# Substitutions in an antibody Fv facing a DUF7344 protein

The starting design was an antibody Fv set against a DUF7344 domain-containing protein from Halobacteriales, possibly a single domain of it.

Target: MAEGGRGNESPREESLSTDEILEILSNYQRRGVIKHLRDAPGQVHSIDEIINYIKELEQKRYGESPGEDHLLSVLVHVHGPKLEDGGLVDYDIPNREIHYYPNAKVERLLTKIEATVEEFEEE

Starting design: VH: QVQLQESGPGLVKPSQTLSLTCTVSGYWKISRGAWNWIRQHPGKGLEWIGYIRPYGRTNYNPSLKSRVTISRDTSKNQFSLKLSSVTAADTAVYYCARDGLIGMYWGQGTLVTVSS VL: DVVMTQSPLSLPVTLGQPASISCRSSQSLAYSSSLNLLEWFQQRPGQSPRLLIYGGSYRASGVPDRFSGSGSGTDFTLKISRVEAEDVGVYYCYQYGKSPRTFGQGTKLEIK

Here is the predicted structure of the unmutated complex.
Amino acid sequence: MAEGGRGNESPREESLSTDEILEILSNYQRRGVIKHLRDAPGQVHSIDEIINYIKELEQKRYGESPGEDHLLSVLVHVHGPKLEDGGLVDYDIPNREIHYYPNAKVERLLTKIEATVEEFEEE
Amino acid sequence: QVQLQESGPGLVKPSQTLSLTCTVSGYWKISRGAWNWIRQHPGKGLEWIGYIRPYGRTNYNPSLKSRVTISRDTSKNQFSLKLSSVTAADTAVYYCARDGLIGMYWGQGTLVTVSS
Amino acid sequence: DVVMTQSPLSLPVTLGQPASISCRSSQSLAYSSSLNLLEWFQQRPGQSPRLLIYGGSYRASGVPDRFSGSGSGTDFTLKISRVEAEDVGVYYCYQYGKSPRTFGQGTKLEIK
């Protein structure tokens, strides 16, 4: 029997309001981070892995990237807290880990946003 | 406004189990984030007891691990501390606290005295 | 366990003068060149601790800019540029880079 896995103690999906979901998805770096977490194998990822992914996203979008210390600052002060408050990630700082907790509504909306944004860019 | 409020008996007899509950009101949900118990002995410093994270993952101070259980009730937005086999050395102000990337937010604290 | 050592343990300060509190850890708390897994708390008489500094050097929301944190690795400093009466209390450094999480002994700041 999974004590926290089924029934009333399982927080597998948080009830997020529409406004909360839109806030989470309002920034391209946060969308990229969630896409990476959704698509990569496993639920446990390193903070360095996330920073490297954002660096790649910046390089692809702008042809260059801010340094890793700047990206870490933005993660710590802006993106991380929003993802954490939304229940999508949990940070295990001593182990340098980010744990991903999928939210079905967030992932469904992300997929539609990605498809639409890609259409705009190909125009 | 977010508030963390500890509750439980202020007096516990030696060898019994100390049981405290932290009630979280306002914006934060107990099902997300890291939720800590910390204690402050009279006239002394602070000691981290442990935390609980999403999906029930816990981490306990090894010095207390054999006697500590931290659990949560997401329907009531509460998490709890049980400390078994208490002695006078467990007399302290007990705090609950929420942890995050941009620092720790503390509850109000509750004094627990272990005495015959 | 990571030992956190504060100096001084008692700090009498004249109102309006600067104050400085040292915290040393027995192991490095550096995560990066700009992020250290160390926080500073203020505990006023009769109150619970309050976050002042996170990440070693970042001031928490609502904290006056006369408070600043600096240092890296194993050596950290909390400074108050001009001490006010409301700053009386005990100041703690705290590390969360290694388990178990540990606190310094506290520095009691008093107006002399």
């Amino acid at each position: 029997m999974a004590e926290g896995g089924r029934g009333n103690e399982s927080p597998r999906e948080e009830s997020l309001s529409t406004d909360e979901i839109l806030e989470i998805l309002s920034n391209y770096q946060r969308r990229g981070v969630i896409k990476h977490l959704r698509d990569a194998p496993g639920q446990v990822h390193s903070i360095d892995e996330i920073i490297n992914y954002i660096k790649e996203l910046e390089q692809k979008r702008y042809g260059e990237s801010p340094g890793e210390d700047h990206l870490l600052s933005v993660l710590v002060h802006v993106h991380g807290p929003k993802l954490e408050d939304g229940g999508l990630v949990d940070y295990d700082i001593p182990n340098r880990e980010i744990h991903y907790y999928p939210n079905a509504k967030v992932e469904r909306l992300l997929t539609k946003i990605e498809a639409t944004v890609e259409e705009f860019e190909e125009e | 406004q977010v508030q963390l409020q500890e509750s439980g008996p202020g007096l516990v007899k030696p060898s019994q189990t100390l049981s405290l509950t932290c009630t979280v009101s306002g914006y934060w949900k107990i099902s997300r984030g890291a939720w800590n118990w910390i204690r402050q002995h009279p006239g002394k410093g602070l000691e981290w007891i442990g935390y609980i994270r999403p999906y029930g993952r816990t981490n306990y101070n090894p010095s207390l691990k054999s006697r500590v259980t931290i659990s949560r009730d997401t329907s009531k937005n509460q998490f709890s501390l049980k400390l078994s086999s208490v002695t006078a050395a467990d007399t302290a102000v007990y705090y609950c606290a929420r942890d995050g990337l941009i620092g720790m937010y503390w509850g109000q604290g509750t004094l627990v005295t272990v005495s015959s | 366990d990571v030992v956190m050592t504060q100096s001084p343990l008692s700090l009498p300060v004249t109102l309006g003068q600067p104050a400085s509190i040292s915290c040393r850890s027995s192991q490095s708390l550096a995560y990066s060149s700009s992020l250290n897994l160390l926080e500073w708390f203020q505990q006023r008489p009769g109150q619970s601790p309050r976050l002042l500094i996170y990440g070693g050097s970042y001031r928490a929301s609502g904290v006056p800019d006369r408070f600043s944190g600096s240092g890296s690795g194993t050596d950290f400093t909390l400074k108050i540029s001009r001490v006010e009466a409301e700053d009386v209390g005990v100041y703690y450094c705290y590390q969360y880079g290694k388990s178990p999480r540990t606190f310094g002994q506290g520095t009691k700041l008093e107006i002399k």

Every structure and binding effect described here was computed, not measured. Numbering runs sequentially along each chain.

Heavy Arg32 formed a salt bridge with target Glu14, and heavy Arg53 formed one with Asp90 on a target strand. Heavy Leu101 nestled among target Val76, Gly80, Pro81, Tyr91 and Ile93, while light Tyr54 and Tyr58 met target His77. Each mutant was built on the baseline, the best design up to that point, and compared with it.

## 1. Heavy K29S/Y55W

With heavy K29S/Y55W, computed binding went up. Position 29 in CDR-H1 only grazed the target, before and after. In CDR-H2, Tyr55 had rested on target Tyr101, whereas the broader tryptophan lay against Gln43 and Val44. The pose shifted, and the heavy Gly33 backbone gained a hydrogen bond to target Asp90. Neither substitution could be credited alone, and the pair became the baseline.

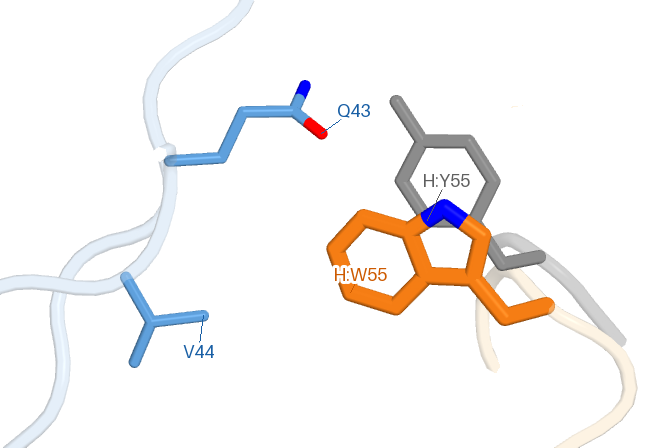
Heavy Y55W near target Gln43 and Val44, the old binder laid onto the new pose, with the old side chain gray, the new one orange and target residues blue. Throughout, dashed lines are the polar contacts of just the one model drawn; the text follows the consensus of the predictions, so the two can differ.

## 2. Heavy G33L/R53L

Heavy G33L/R53L sent computed binding sharply down. Leu33 added packing on target Glu84 and Asp90, but Leu53 surrendered the arginine's salt bridges to Asp90 and Asp92 and its hydrogen bond to the Tyr91 backbone. Leucine probably suited this acidic strand poorly, though bulk at position 33 may also have hurt.

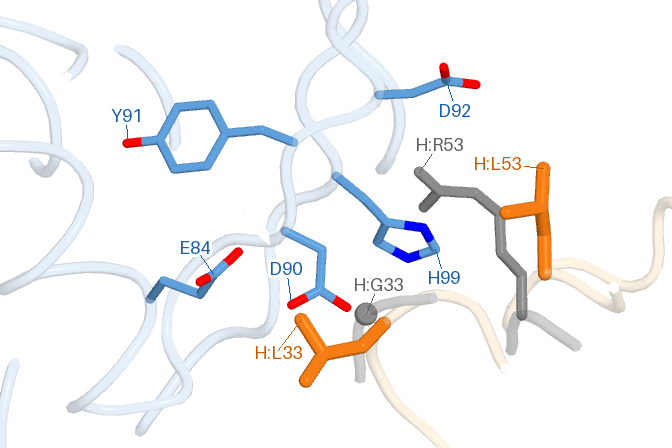
Heavy G33L/R53L with target Glu84, Asp90, Tyr91, Asp92 and His99.

## 3. Heavy Y27H

Heavy Y27H, in CDR-H1, left computed binding about level. Tyrosine had leaned on target Asp85, which the smaller histidine hardly reached in a shifted pose. That contact seemed dispensable, and the baseline stayed.

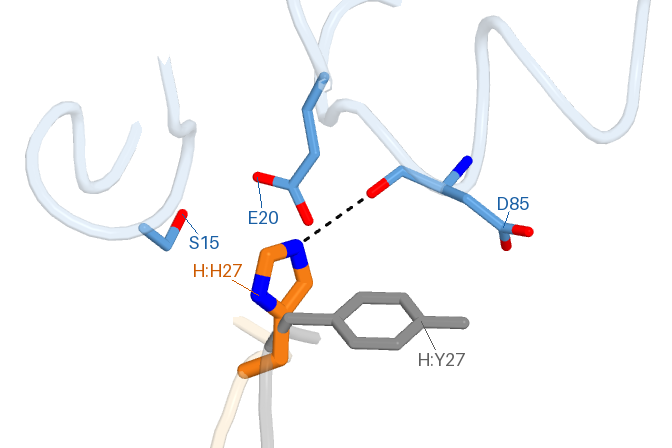
Heavy Y27H with target Ser15, Glu20 and Asp85.

## 4. Heavy R32G/L101F

Computed binding went down with heavy R32G/L101F. In CDR-H3, Phe101 kept the leucine's partners. Gly32, however, lost the arginine's hydrogen bond to the target Gly87 backbone and its packing on Gly87 and Tyr101. That loss was a plausible cause, although the larger ring could have contributed.

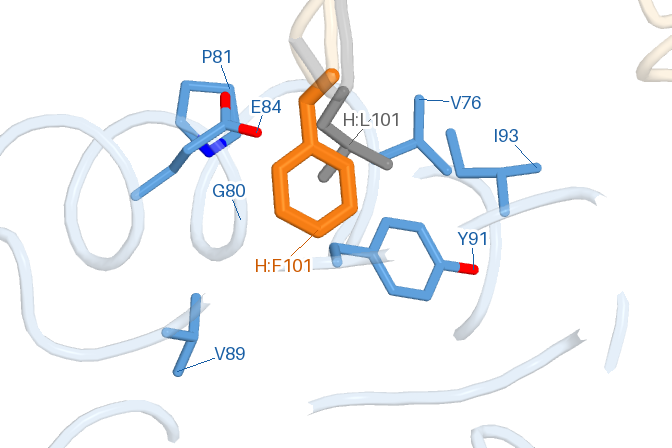
Heavy L101F among target Val76, Gly80, Pro81, Tyr91 and Ile93.

## 5. Heavy R32I

Heavy R32I alone lowered computed binding. Isoleucine still touched target Gly87 and Tyr101, but its hydrocarbon side chain could not hydrogen-bond to the Gly87 backbone. The position appeared to need a long hydrogen-bond donor as well as packing.

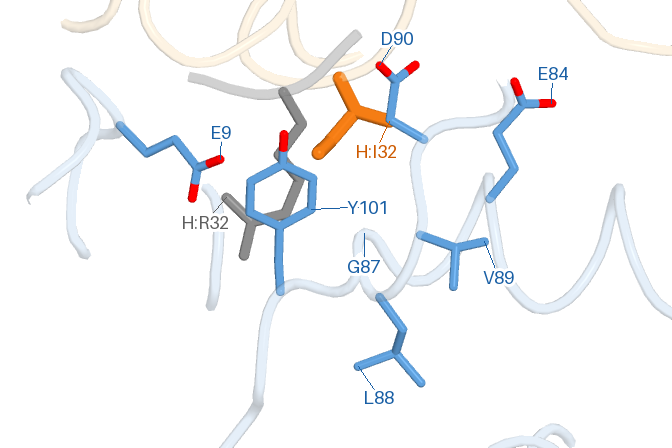
Heavy R32I beside target Gly87, Asp90 and Tyr101.

## 6. Heavy R53K/I102L

For heavy R53K/I102L, computed binding fell steeply. Leu102 in CDR-H3 settled onto target Pro81, which isoleucine had only brushed. Lys53 kept the salt bridge to target Asp92 but lost Asp90 and the Tyr91 backbone. Arginine's forked guanidinium can span several acceptors, so charge alone may have been insufficient, though the substitutions were not separated.

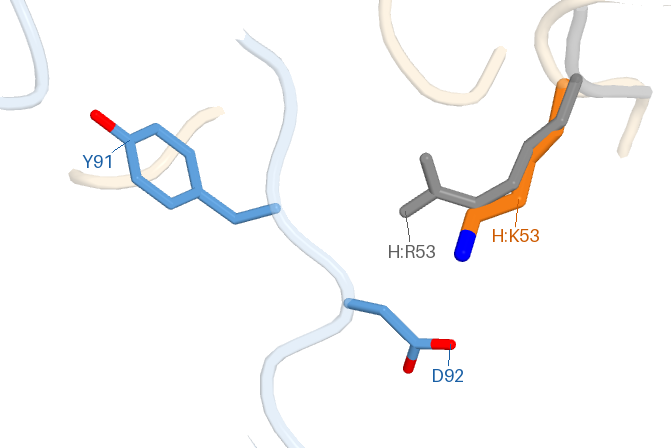
Heavy R53K near target Tyr91 and Asp92, the old binder laid onto the new pose.

## 7. Heavy G33Y and light S34G

Pairing heavy G33Y with light S34G brought computed binding down. Light position 34, in CDR-L1, stayed marginal to target Asp69. Heavy Tyr33 reached target Glu84 and Asp85 but lost the backbone hydrogen bond to Asp90, and neighboring Arg32 let go of target Gly87. The ring may have displaced CDR-H1.

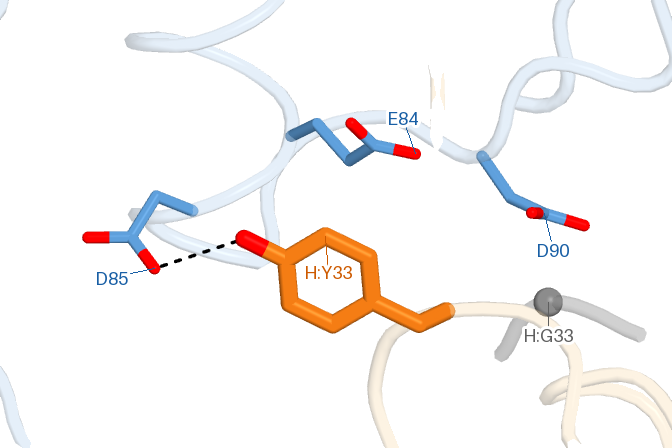
Heavy G33Y with target Glu84, Asp85 and Asp90.

## 8. Heavy R98Y and light Y58I

Heavy R98Y with light Y58I drove computed binding far down. Previously, heavy Arg98 in CDR-H3 had skirted target Glu84, and light Tyr58 in CDR-L2 had lain against His77. The mutant could not be placed on the target reliably, leaving no new contacts to explain the drop.

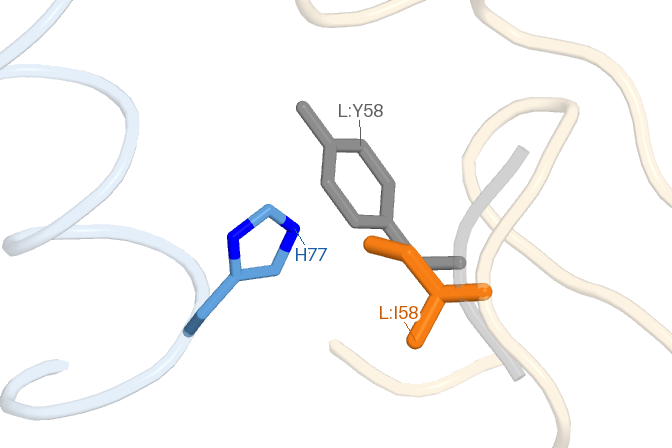
Light Y58I and target His77.

## 9. Heavy W28M and light S33Y

Computed binding dropped heavily with heavy W28M and light S33Y. Heavy Trp28 in CDR-H1 had made little contact, and Met28 gained a backbone hydrogen bond to target Arg12. Light Tyr33 in CDR-L1 lost the serine's hydrogen bond to target Asp69, but light Ser32 supplied one instead. The pose shifted, and these modest exchanges did not explain so large a fall.

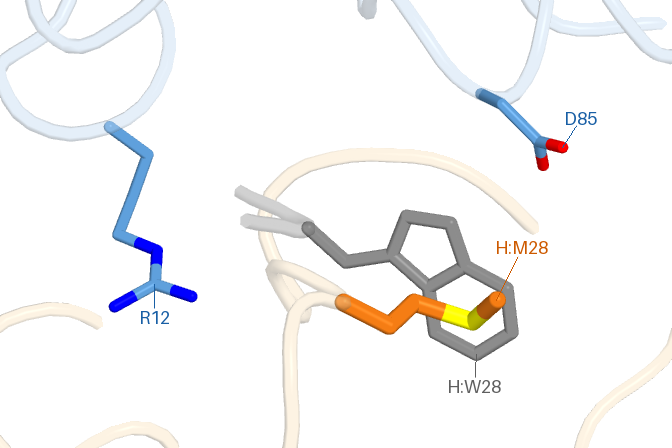
Heavy W28M with target Arg12 and Asp85.

## 10. Heavy R32K and light S33P

Heavy R32K with light S33P made computed binding go up. Lys32, still a long donor, preserved the hydrogen bond to the target Gly87 backbone and the packing on Tyr101. Light Pro33 pressed against target Asp69, with light Ser32 taking over the hydrogen bond. Proline may have steadied the loop, though either substitution could have brought the gain. Both entered the baseline.

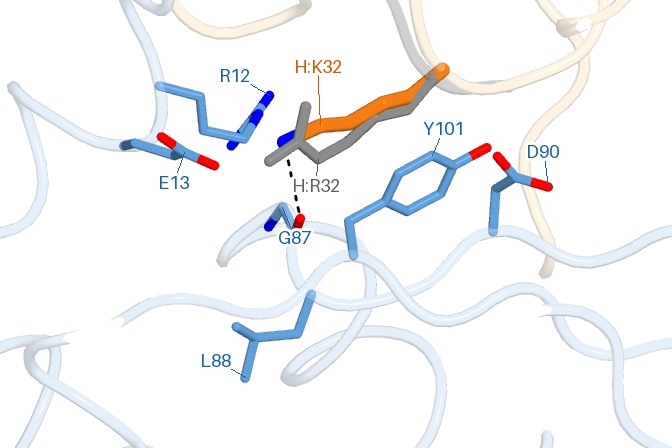
Heavy R32K with target Gly87, Asp90 and Tyr101.

## 11. Heavy Y27E/K32R

Heavy Y27E/K32R cut computed binding severely. Restored Arg32 still held target Gly87 and Tyr101. In the baseline, Tyr27 now packed against target Arg12 and hydrogen-bonded to it through the backbone, whereas Glu27 found no lasting partner. Negative charge near this largely acidic surface may have been costly, but the reversal at position 32 could share the blame.

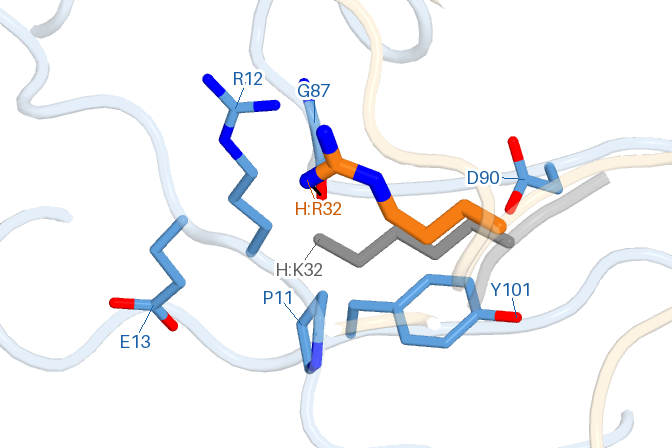
Heavy K32R with target Pro11, Gly87 and Tyr101.

## 12. Light Y96M

Computed binding went down with light Y96M, in CDR-L3. Tyrosine had sat against target Pro94, and methionine scarcely reached it. Aromatic faces pack well on proline rings, a fit the flexible chain probably could not reproduce.

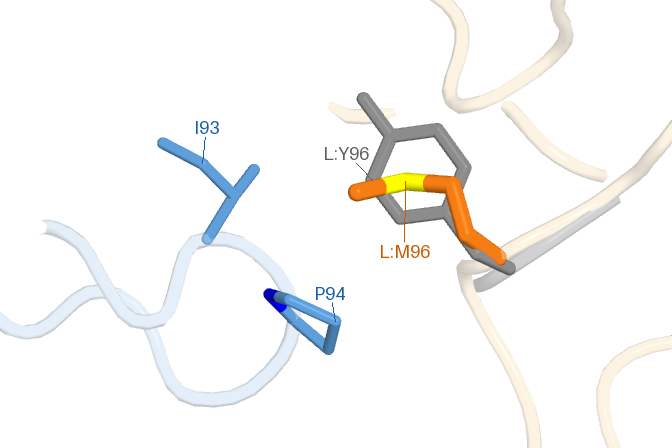
Light Y96M beside target Ile93 and Pro94.

## 13. Heavy R98Y

On its own, heavy R98Y took computed binding a long way down. The baseline's salt bridge to target Glu84 became a neutral hydrogen bond. Lost charge, or an awkward ring at the base of CDR-H3, might have been responsible. The result also suggested that this substitution could account for the fall in mutant 8.

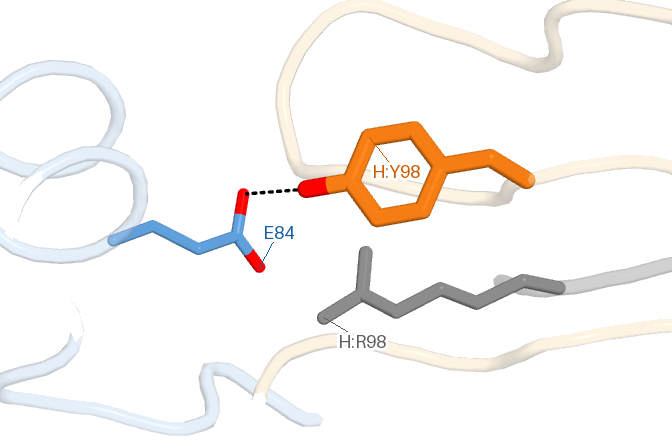
Heavy R98Y and target Glu84.

## 14. Light Y58T

Light Y58T made little difference to computed binding. Threonine still packed against target His77, so a ring seemed unnecessary there. Elsewhere, heavy Lys32 gained a salt bridge to target Glu14, while heavy Arg98 lost its bridge to Glu84. The baseline was retained.

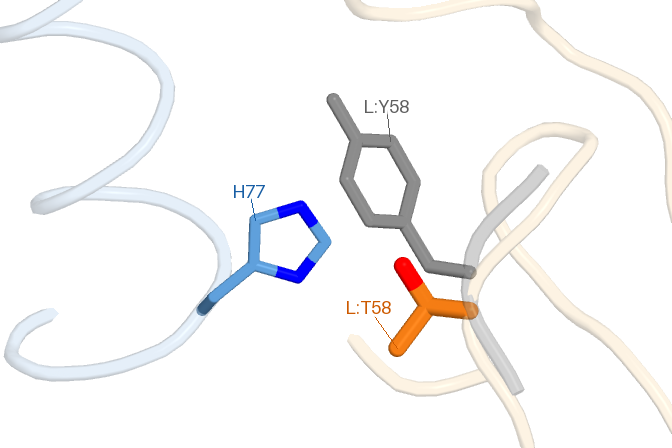
Light Y58T and target His77.

## 15. Heavy L101F and light G97D

Heavy L101F combined with light G97D pushed computed binding far down. Phe101 retained most of the leucine's contacts but exchanged target Ile93 for Leu75 and Ile98. Light position 97, in CDR-L3, remained at the fringe of target Pro94. Crowding by the ring, added negative charge or lost glycine flexibility were all possible causes.

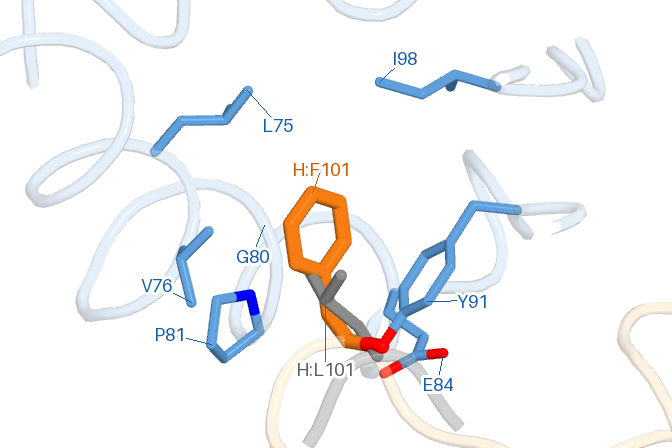
Heavy L101F among target Leu75, Val76, Pro81, Tyr91 and Ile98.

## 16. Heavy L101I and light Y31F

Computed binding held roughly steady with heavy L101I and light Y31F. Ile101 occupied much the same hollow, trading packing on target Ile93 for Glu84. Light Phe31 in CDR-L1 kept its packing on target Leu72, Ile93 and Arg96 but lost a backbone hydrogen bond to Arg96. Similar size and shape apparently sufficed, and neither substitution was adopted.

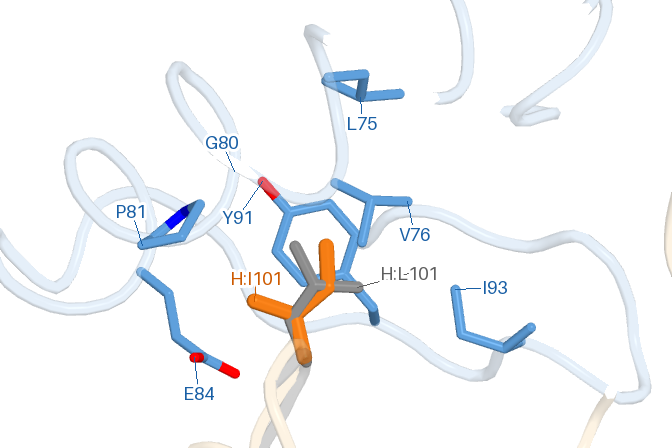
Heavy L101I among target Val76, Pro81, Glu84, Tyr91 and Ile93.

## 17. Heavy G100R

With heavy G100R, in CDR-H3, computed binding went up. Glycine had lain just within reach of target Glu84, and arginine only skimmed Glu84 and Asp85. Heavy Pro54 gained packing on target Tyr101, while heavy Arg98 lost its salt bridge to Glu84. Direct contacts did not explain the gain, though longer-range attraction to the acidic helix might have. The substitution was kept.

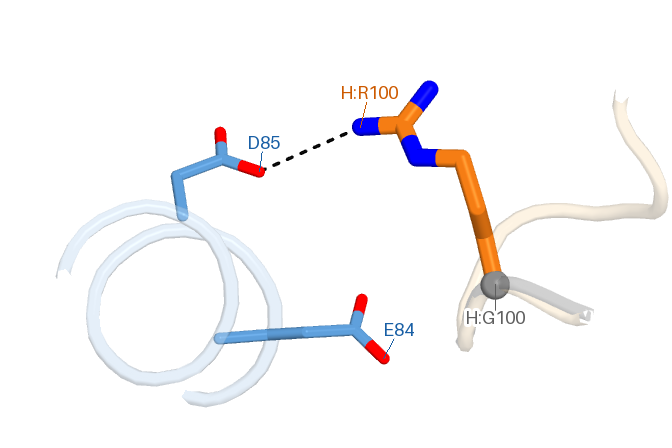
Heavy G100R near target Glu84 and Asp85.

## What the predictions favored

The best design carried heavy K29S/R32K/Y55W/G100R and light S33P. Its computed binding stood far above that of the start, with a confidently modelled interface.

Final design: VH: QVQLQESGPGLVKPSQTLSLTCTVSGYWSISKGAWNWIRQHPGKGLEWIGYIRPWGRTNYNPSLKSRVTISRDTSKNQFSLKLSSVTAADTAVYYCARDRLIGMYWGQGTLVTVSS VL: DVVMTQSPLSLPVTLGQPASISCRSSQSLAYSPSLNLLEWFQQRPGQSPRLLIYGGSYRASGVPDRFSGSGSGTDFTLKISRVEAEDVGVYYCYQYGKSPRTFGQGTKLEIK

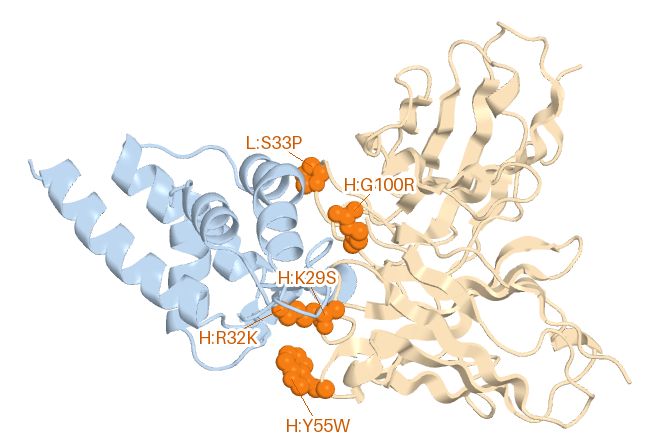
The final complex, with the target pale blue, the binder pale orange and side chains that differ from the start as orange spheres.

The predictions favored positive charge facing the target's acidic residues: heavy Arg53 across Asp90 and Asp92, and heavy Arg98 and Arg100 near Glu84. Heavy Arg98 seemed valuable beyond its salt bridge, which came and went without evident penalty. Heavy position 32 called for a long donor to the target Gly87 backbone, lysine in the best design, with glycine next door at 33.

For packing, they favored leucine or isoleucine at heavy 101, between the target's Val76 to Pro81 stretch and Tyr91, and tyrosine at light 96 against target Pro94. The best design also had heavy Trp55 on target Gln43 and Tyr101, light Tyr31 on Leu72 and Ile93, and light Pro33 between serines bonded to Asp69.

The clearest substitutions to avoid, each tested alone, were heavy R32I, heavy R98Y and light Y96M. On evidence from paired substitutions only, the predictions also disfavored replacing heavy Arg53, bulk at heavy 33, phenylalanine at heavy 101, and new acidic side chains at heavy 27 or light 97.